The starting design was a 73-residue minibinder that lay with its first and third helices against a largely helical surface of its target, coiled-coil-helix-coiled-coil-helix domain-containing protein 7 from Rhipicephalinae.

Target sequence: MMTGTSMKTQSLEHAAEQRNNNPCFKEQKLSMKCLEDNGYDYDRCQVYFENFKACKGFWLAIVKDRRKKGIHPALPPLEERDSIKQEYLKQEAQRRRSSGQPGS

Starting sequence: SLLKEALVKYLNKILFAQDDEEPDEEEVRSTANSLPEPDQKKFLRILYKIAKKYANSKIARKYAKIIKKLLSE

Predicted complex (target, then binder):
Amino acid sequence: MMTGTSMKTQSLEHAAEQRNNNPCFKEQKLSMKCLEDNGYDYDRCQVYFENFKACKGFWLAIVKDRRKKGIHPALPPLEERDSIKQEYLKQEAQRRRSSGQPGS
Amino acid sequence: SLLKEALVKYLNKILFAQDDEEPDEEEVRSTANSLPEPDQKKFLRILYKIAKKYANSKIARKYAKIIKKLLSE
Repeated sequence: MMTGTSMKTQSLEHAAEQRNNNPCFKEQKLSMKCLEDNGYDYDRCQVYFENFKACKGFWLAIVKDRRKKGIHPALPPLEERDSIKQEYLKQEAQRRRSSGQPGS
Repeated sequence: SLLKEALVKYLNKILFAQDDEEPDEEEVRSTANSLPEPDQKKFLRILYKIAKKYANSKIARKYAKIIKKLLSE
């Protein structure tokens, strides 16, 4: 009966919605993998955990800013996320090294 | 694993709690109790460390309080 398109489209939409709702899914997986690989010893995994927290903080800030500006969707589409993240990471690295960005 | 899944669920709740998310002590207790006994304490101890280290929101502090209570039971 149902065309494979309808069922597959619905599954792809659910998967896309989950990735769309958690732009830090990879960072989360890496943190949890570190815990699993190290007997759930948090102290050995702090770097991954801090990266996961930083990722979530970044995207929450992006969403907040876009909501203030009335931009839709507030969470950037999957295709734009890598470039937006890389732009931010470049700006952060420059800020920490040059200390020439007062008031950021 | 059940421990991993439980940790993922509560890590997201604790680290990124919104003002409209109220902690549910019974849910935390039920989640811990659903794990094999060695993992019940492990789950609570790991979450407590995280909640204490990153408890800069009211909801995260409430989670830390709940978890401390459950650890002392």

On binder helix 1, K4, L7, V8, L11 and L15 ran along target M32, E36, Y40, F49 and F52. Binder F16, in the following loop, reached target F52, K53, K56 and L60, while helix 3 met target Y40, Y42, F49 and K53. All structures and binding outcomes described here were computed, not measured.

## Mutant Y54S

Binder Y54, a helix 3 residue resting on target K53, was changed to serine. Predicted binding rose sharply, and the mutant became the best design so far. The binder shifted, bringing S54 and L15 against target Y42, and L11 against target M32 and Y40. Removing the bulky ring probably allowed this new seating.

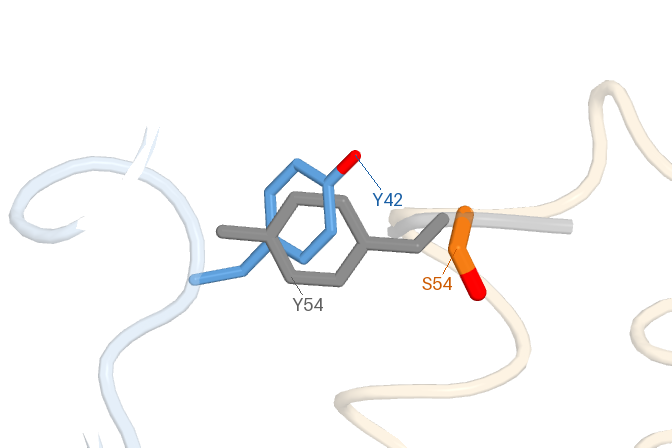
Y54S beside target Y42, with the old side chain gray, the new one orange and target residues blue. Only one of the repeated predictions is pictured each time, with dashes for its possible hydrogen bonds; the text counts only contacts that most of the models share.

## Mutant F16Q

Binder F16, now lying among target Q28, S31, M32, F49 and F52, became glutamine. The target was expected to be bound far less well than by the best design so far. The binder moved and Q16 only grazed target K56, suggesting that a flexible amide could not replace the ring's packing.

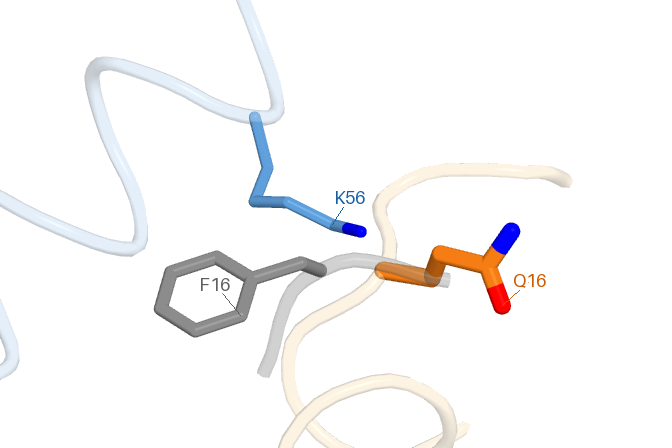
F16Q with target K56.

## Mutant L11P

Proline replaced binder L11, which touched target M32 and Y40. Estimated affinity was far below that of the best design so far. No reliable placement emerged, plausibly because proline both disrupted helix 1 and removed a hydrophobic contact.

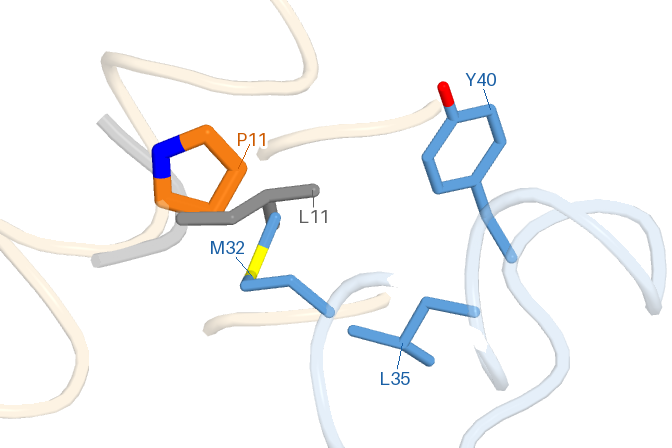
L11P laid onto the earlier pose, with target M32, L35 and Y40.

## Mutant K4Y/F16Y

Tyrosines replaced binder K4, salt-bridged to target E36, and F16, in the pocket between target Q28 and F52. The mutant was modelled as a much weaker binder. In a shifted pose, Y4 lay on target M32 and E36 without the salt bridge, and Y16 moved out to target K56 and L60. This mutant alone could not assign the loss to either change.

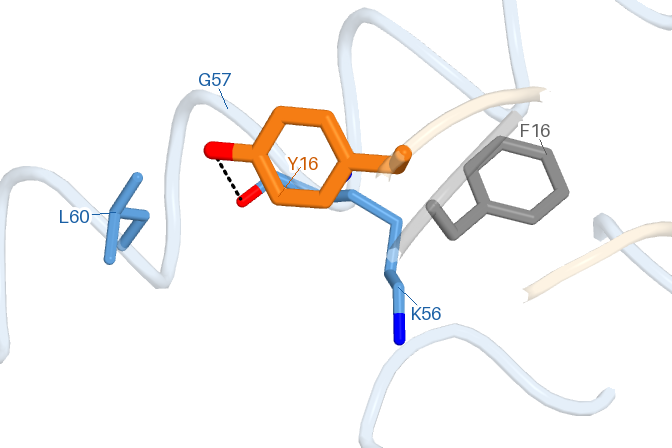
F16Y with target K56, G57 and L60.

## Mutant L7F/L11M

Binder L7, on target Y40, became phenylalanine, and L11, on target M32 and Y40, became methionine. The predicted effect on binding was strongly unfavorable. The binder could not be placed with confidence, hinting that hydrophobicity alone was insufficient at one or both positions.

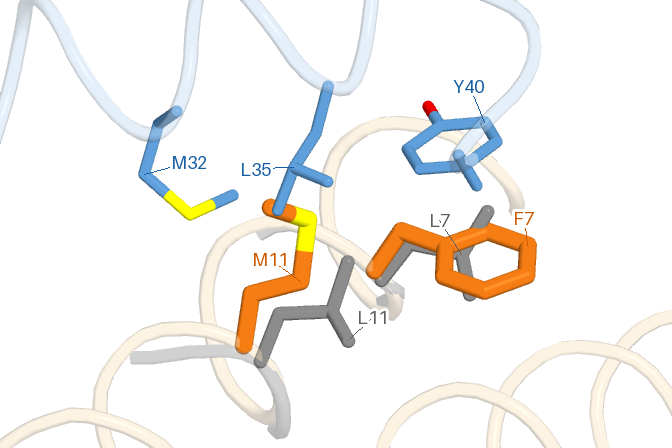
L7F and L11M laid onto the earlier pose, with target M32, L35 and Y40.

## Mutant F16H

Histidine replaced binder F16 in its pocket beside target F49 and F52. Computed binding hardly moved, and the change was not kept. H16 lay against target Q28, M32 and F52 and hydrogen-bonded to S31. This partly polar pocket apparently accepted a polar side chain that was also a flat ring.

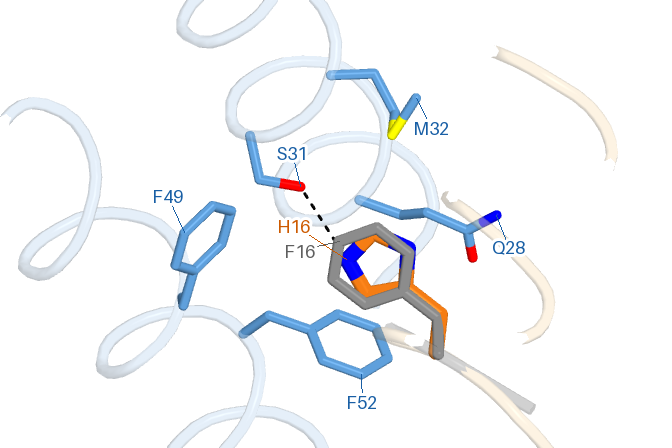
F16H with target Q28, S31, M32, F49 and F52.

## Mutant S54F

Binder S54, touching target Y42, became phenylalanine. The mutant was predicted to hold the target far more weakly than the best design so far. F54 reached target F49, F52 and K53, but the binder shifted, parting its L11 from target Y40 and its L15 from target Y42 and F49. As with tyrosine, a large ring here seemed to prevent the better seating.

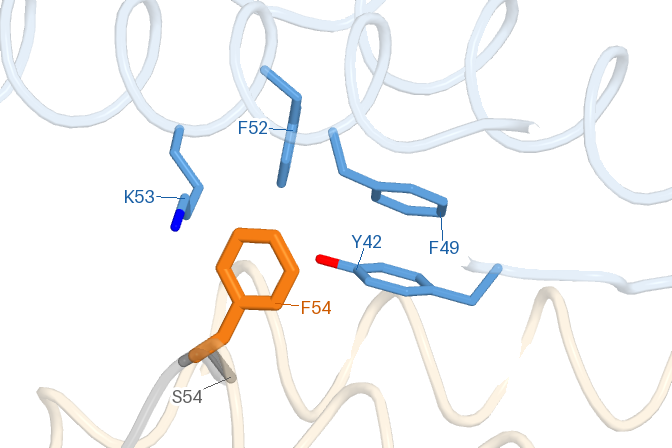
S54F with target Y42, F49, F52 and K53.

## Mutant L7M/K53A

Methionine replaced binder L7, on target Y40, and alanine replaced binder K53, which lay on target Y42 and paired with D43. Affinity was estimated to be much lower. M7 touched target M32 instead, and A53 kept the Y42 contact without the salt bridge. Either loss could have contributed.

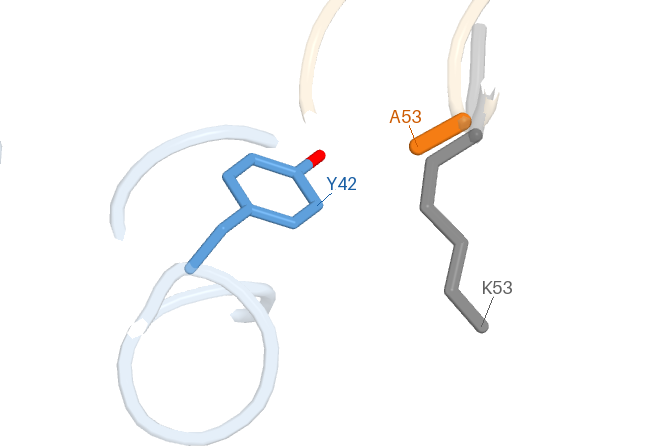
K53A with target Y42.

## Mutant F16Y

Binder F16, in the pocket around target S31 and F52, was changed to tyrosine on its own. The mutant was modelled as about equally effective and was not retained. Y16 stayed in the pocket, hydrogen-bonding to target S31 and the backbone of Q28 and M32, perhaps just repaying the cost of burying its hydroxyl. This implicated K4Y, alone or in combination, in the earlier K4Y/F16Y loss.

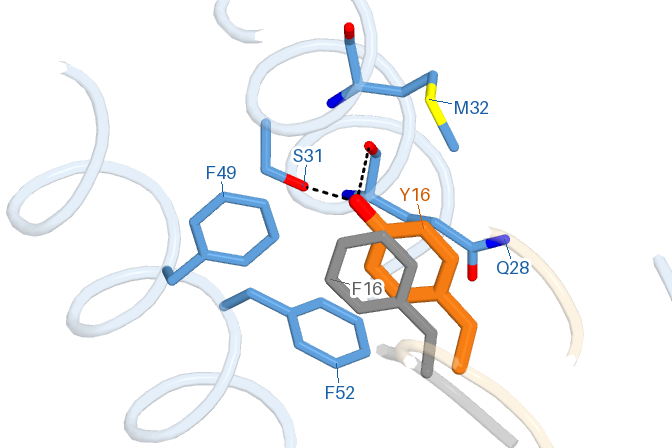
F16Y with target Q28, S31, M32, F49 and F52.

## Mutant K53Y

On helix 3, tyrosine replaced binder K53, the partner of target Y42 and D43. The prediction for binding was unfavorable. The binder took a different pose, with Y53 only brushing target Q46. The lost charge pair had probably helped to position the helix.

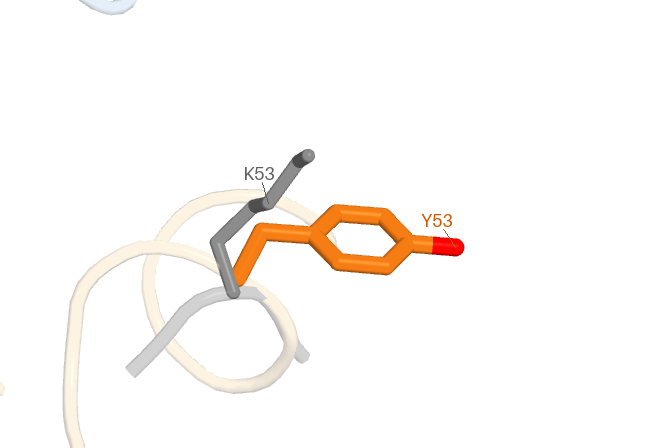
K53Y, with no target residue near enough to be drawn.

## Mutant V8R/N56D

Binder V8, on target M32, became arginine, and N56, a loop residue with no steady partner, became aspartate. Predicted binding went up, and both changes joined Y54S in the best design so far. R8 still touched target M32 and added a salt bridge to E36, while D56 paired with target K53. The backbone of binder A17 also hydrogen-bonded to target K56. Complementary charge was the likely cause, although neither change was tested alone.

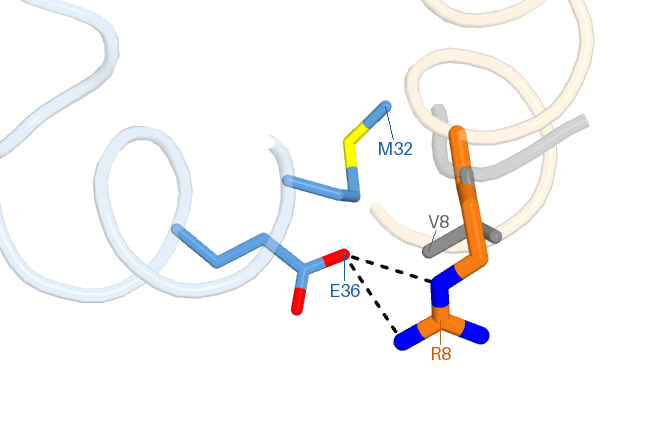
V8R with target M32 and E36.

## Mutant L11D

Aspartate replaced binder L11, still lying on target M32 and Y40. The target was expected to be bound far worse than by the best design so far. No dependable pose was found, presumably because a short, charged side chain suited this hydrophobic patch poorly.

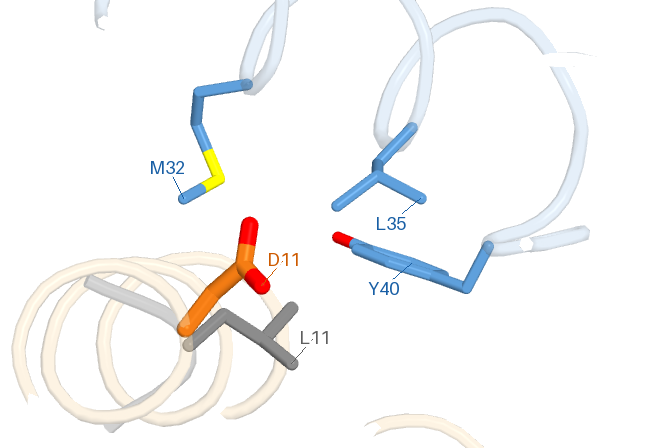
L11D laid onto the earlier pose, with target M32, L35 and Y40.

## Mutant F16L

Binder F16, now touching target Q28, S31, F49 and F52, became leucine. Estimated affinity fell far short of that of the best design so far. L16 kept only target Q28, and binder A17 lost its hydrogen bond. Leucine apparently lacked the reach and flat face to fill the pocket.

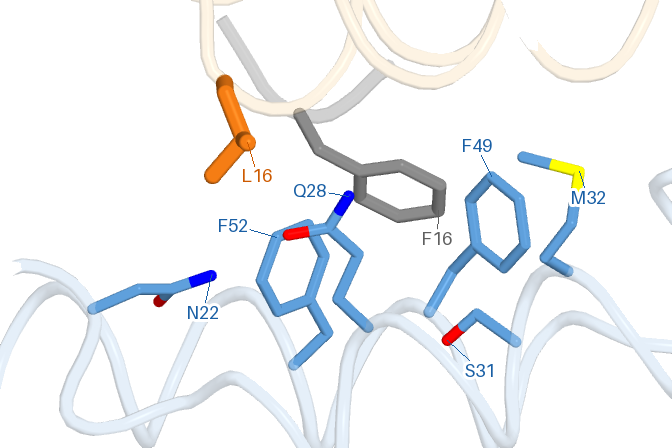
F16L with target N22, Q28, S31, M32, F49 and F52.

## Mutant F16V/I50A

Valine replaced binder F16 in the same pocket, and alanine replaced I50, which rested on target L35 and Y40 from helix 3. This gave a much weaker predicted binder. V16 touched target F52 and K56, A50 touched target Y42, and binder A17 again lost its hydrogen bond. Both truncations probably cost packing, but their shares could not be separated.

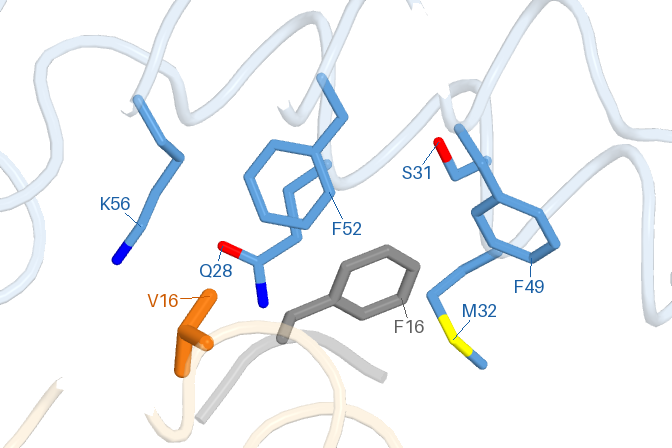
F16V with target Q28, S31, M32, F49, F52 and K56.

## Mutant N12S

Binder N12, hydrogen-bonded from helix 1 to target Q28, became serine. The computed effect on binding was neutral, and asparagine was kept. S12 only skimmed target Q28 and M32, suggesting that the exposed or easily replaced hydrogen bond had added little.

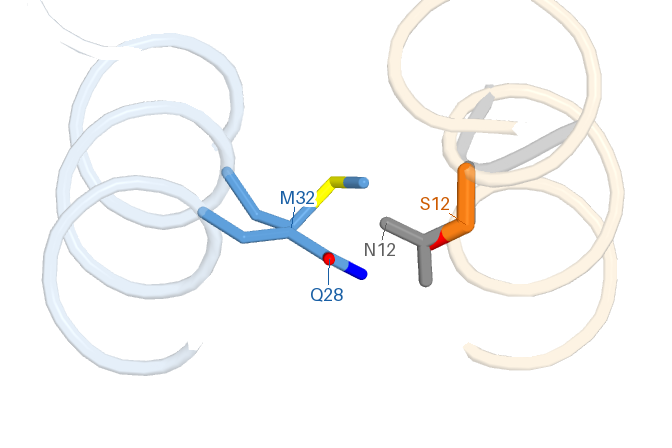
N12S with target Q28 and M32.

## Mutant N12F/L15F

Phenylalanines replaced binder N12, bonded to target Q28, and L15, on target F49. Predicted binding dropped steeply. F12 made only glancing contacts, while F15 spread over target F49, F52 and K53. The added bulk may have forced the accompanying shift, in which binder L11 left target Y40 and binder F16 left target Q28 and S31.

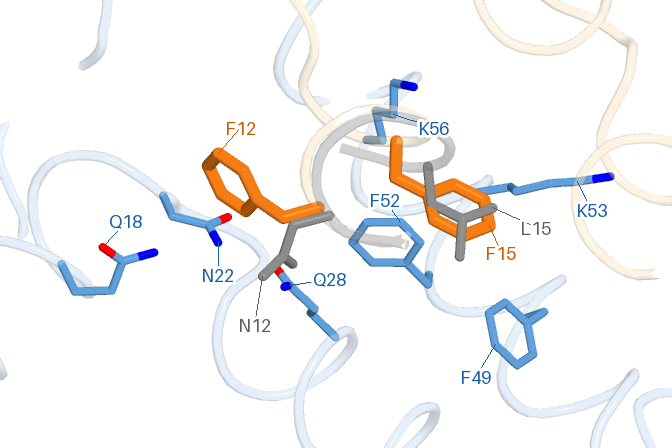
N12F and L15F with target Q18, N22, Q28, F49, F52, K53 and K56.

## Mutant K4H/F16Y

Binder K4, against target E36, became histidine, and the pocket residue F16 became tyrosine. The mutant was expected to bind less well than the best design so far. H4 hydrogen-bonded to target Y40, and Y16 to target S31 and the Q28 backbone, but binder R8 left target M32 and binder A17 lost its bond to target K56. K4H was the likelier cause, although F16Y had been tested alone only before V8R/N56D.

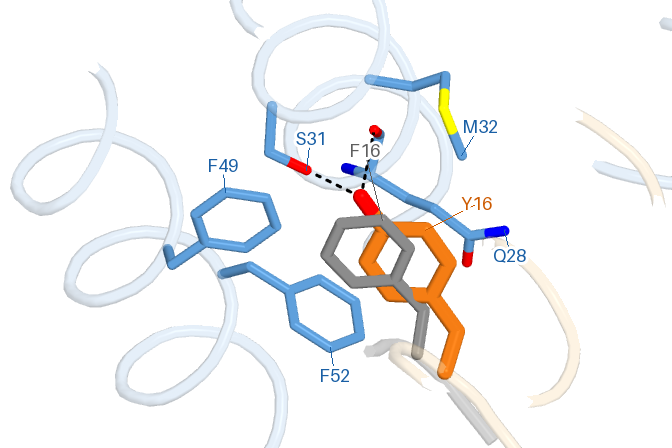
F16Y with target Q28, S31, M32, F49 and F52.

## The final design and the target's preferences

The best design overall carried V8R, Y54S and N56D. Its interface was modelled with confidence, and it was predicted to bind far better than the starting design.

Final sequence: SLLKEALRKYLNKILFAQDDEEPDEEEVRSTANSLPEPDQKKFLRILYKIAKKSADSKIARKYAKIIKKLLSE

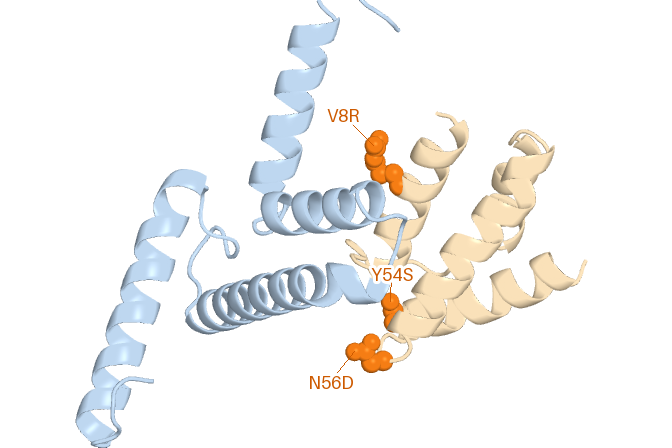
The final complex, with the target pale blue, the binder pale orange and the side chains changed from the start as orange spheres.

The predictions favored an aliphatic core, with binder L7, L11, I46 and I50 gathered around target M32, L35 and Y40, and binder L15 on target F49. They also favored an aromatic ring at binder position 16, where histidine and tyrosine each matched phenylalanine as single changes, and a small side chain at position 54. Around this core they preferred complementary charges: binder R8 with target E36, binder K53 with target D43, and binder D56 with target K53. Lysine was best retained at binder position 4, whereas position 12 tolerated serine.

The predictions argued against proline or aspartate at binder position 11, non-aromatic residues at 16, large rings at 54 and removal of the charge at 53. Paired changes that put rings on helix 1 were also disfavored, even where they made new contacts.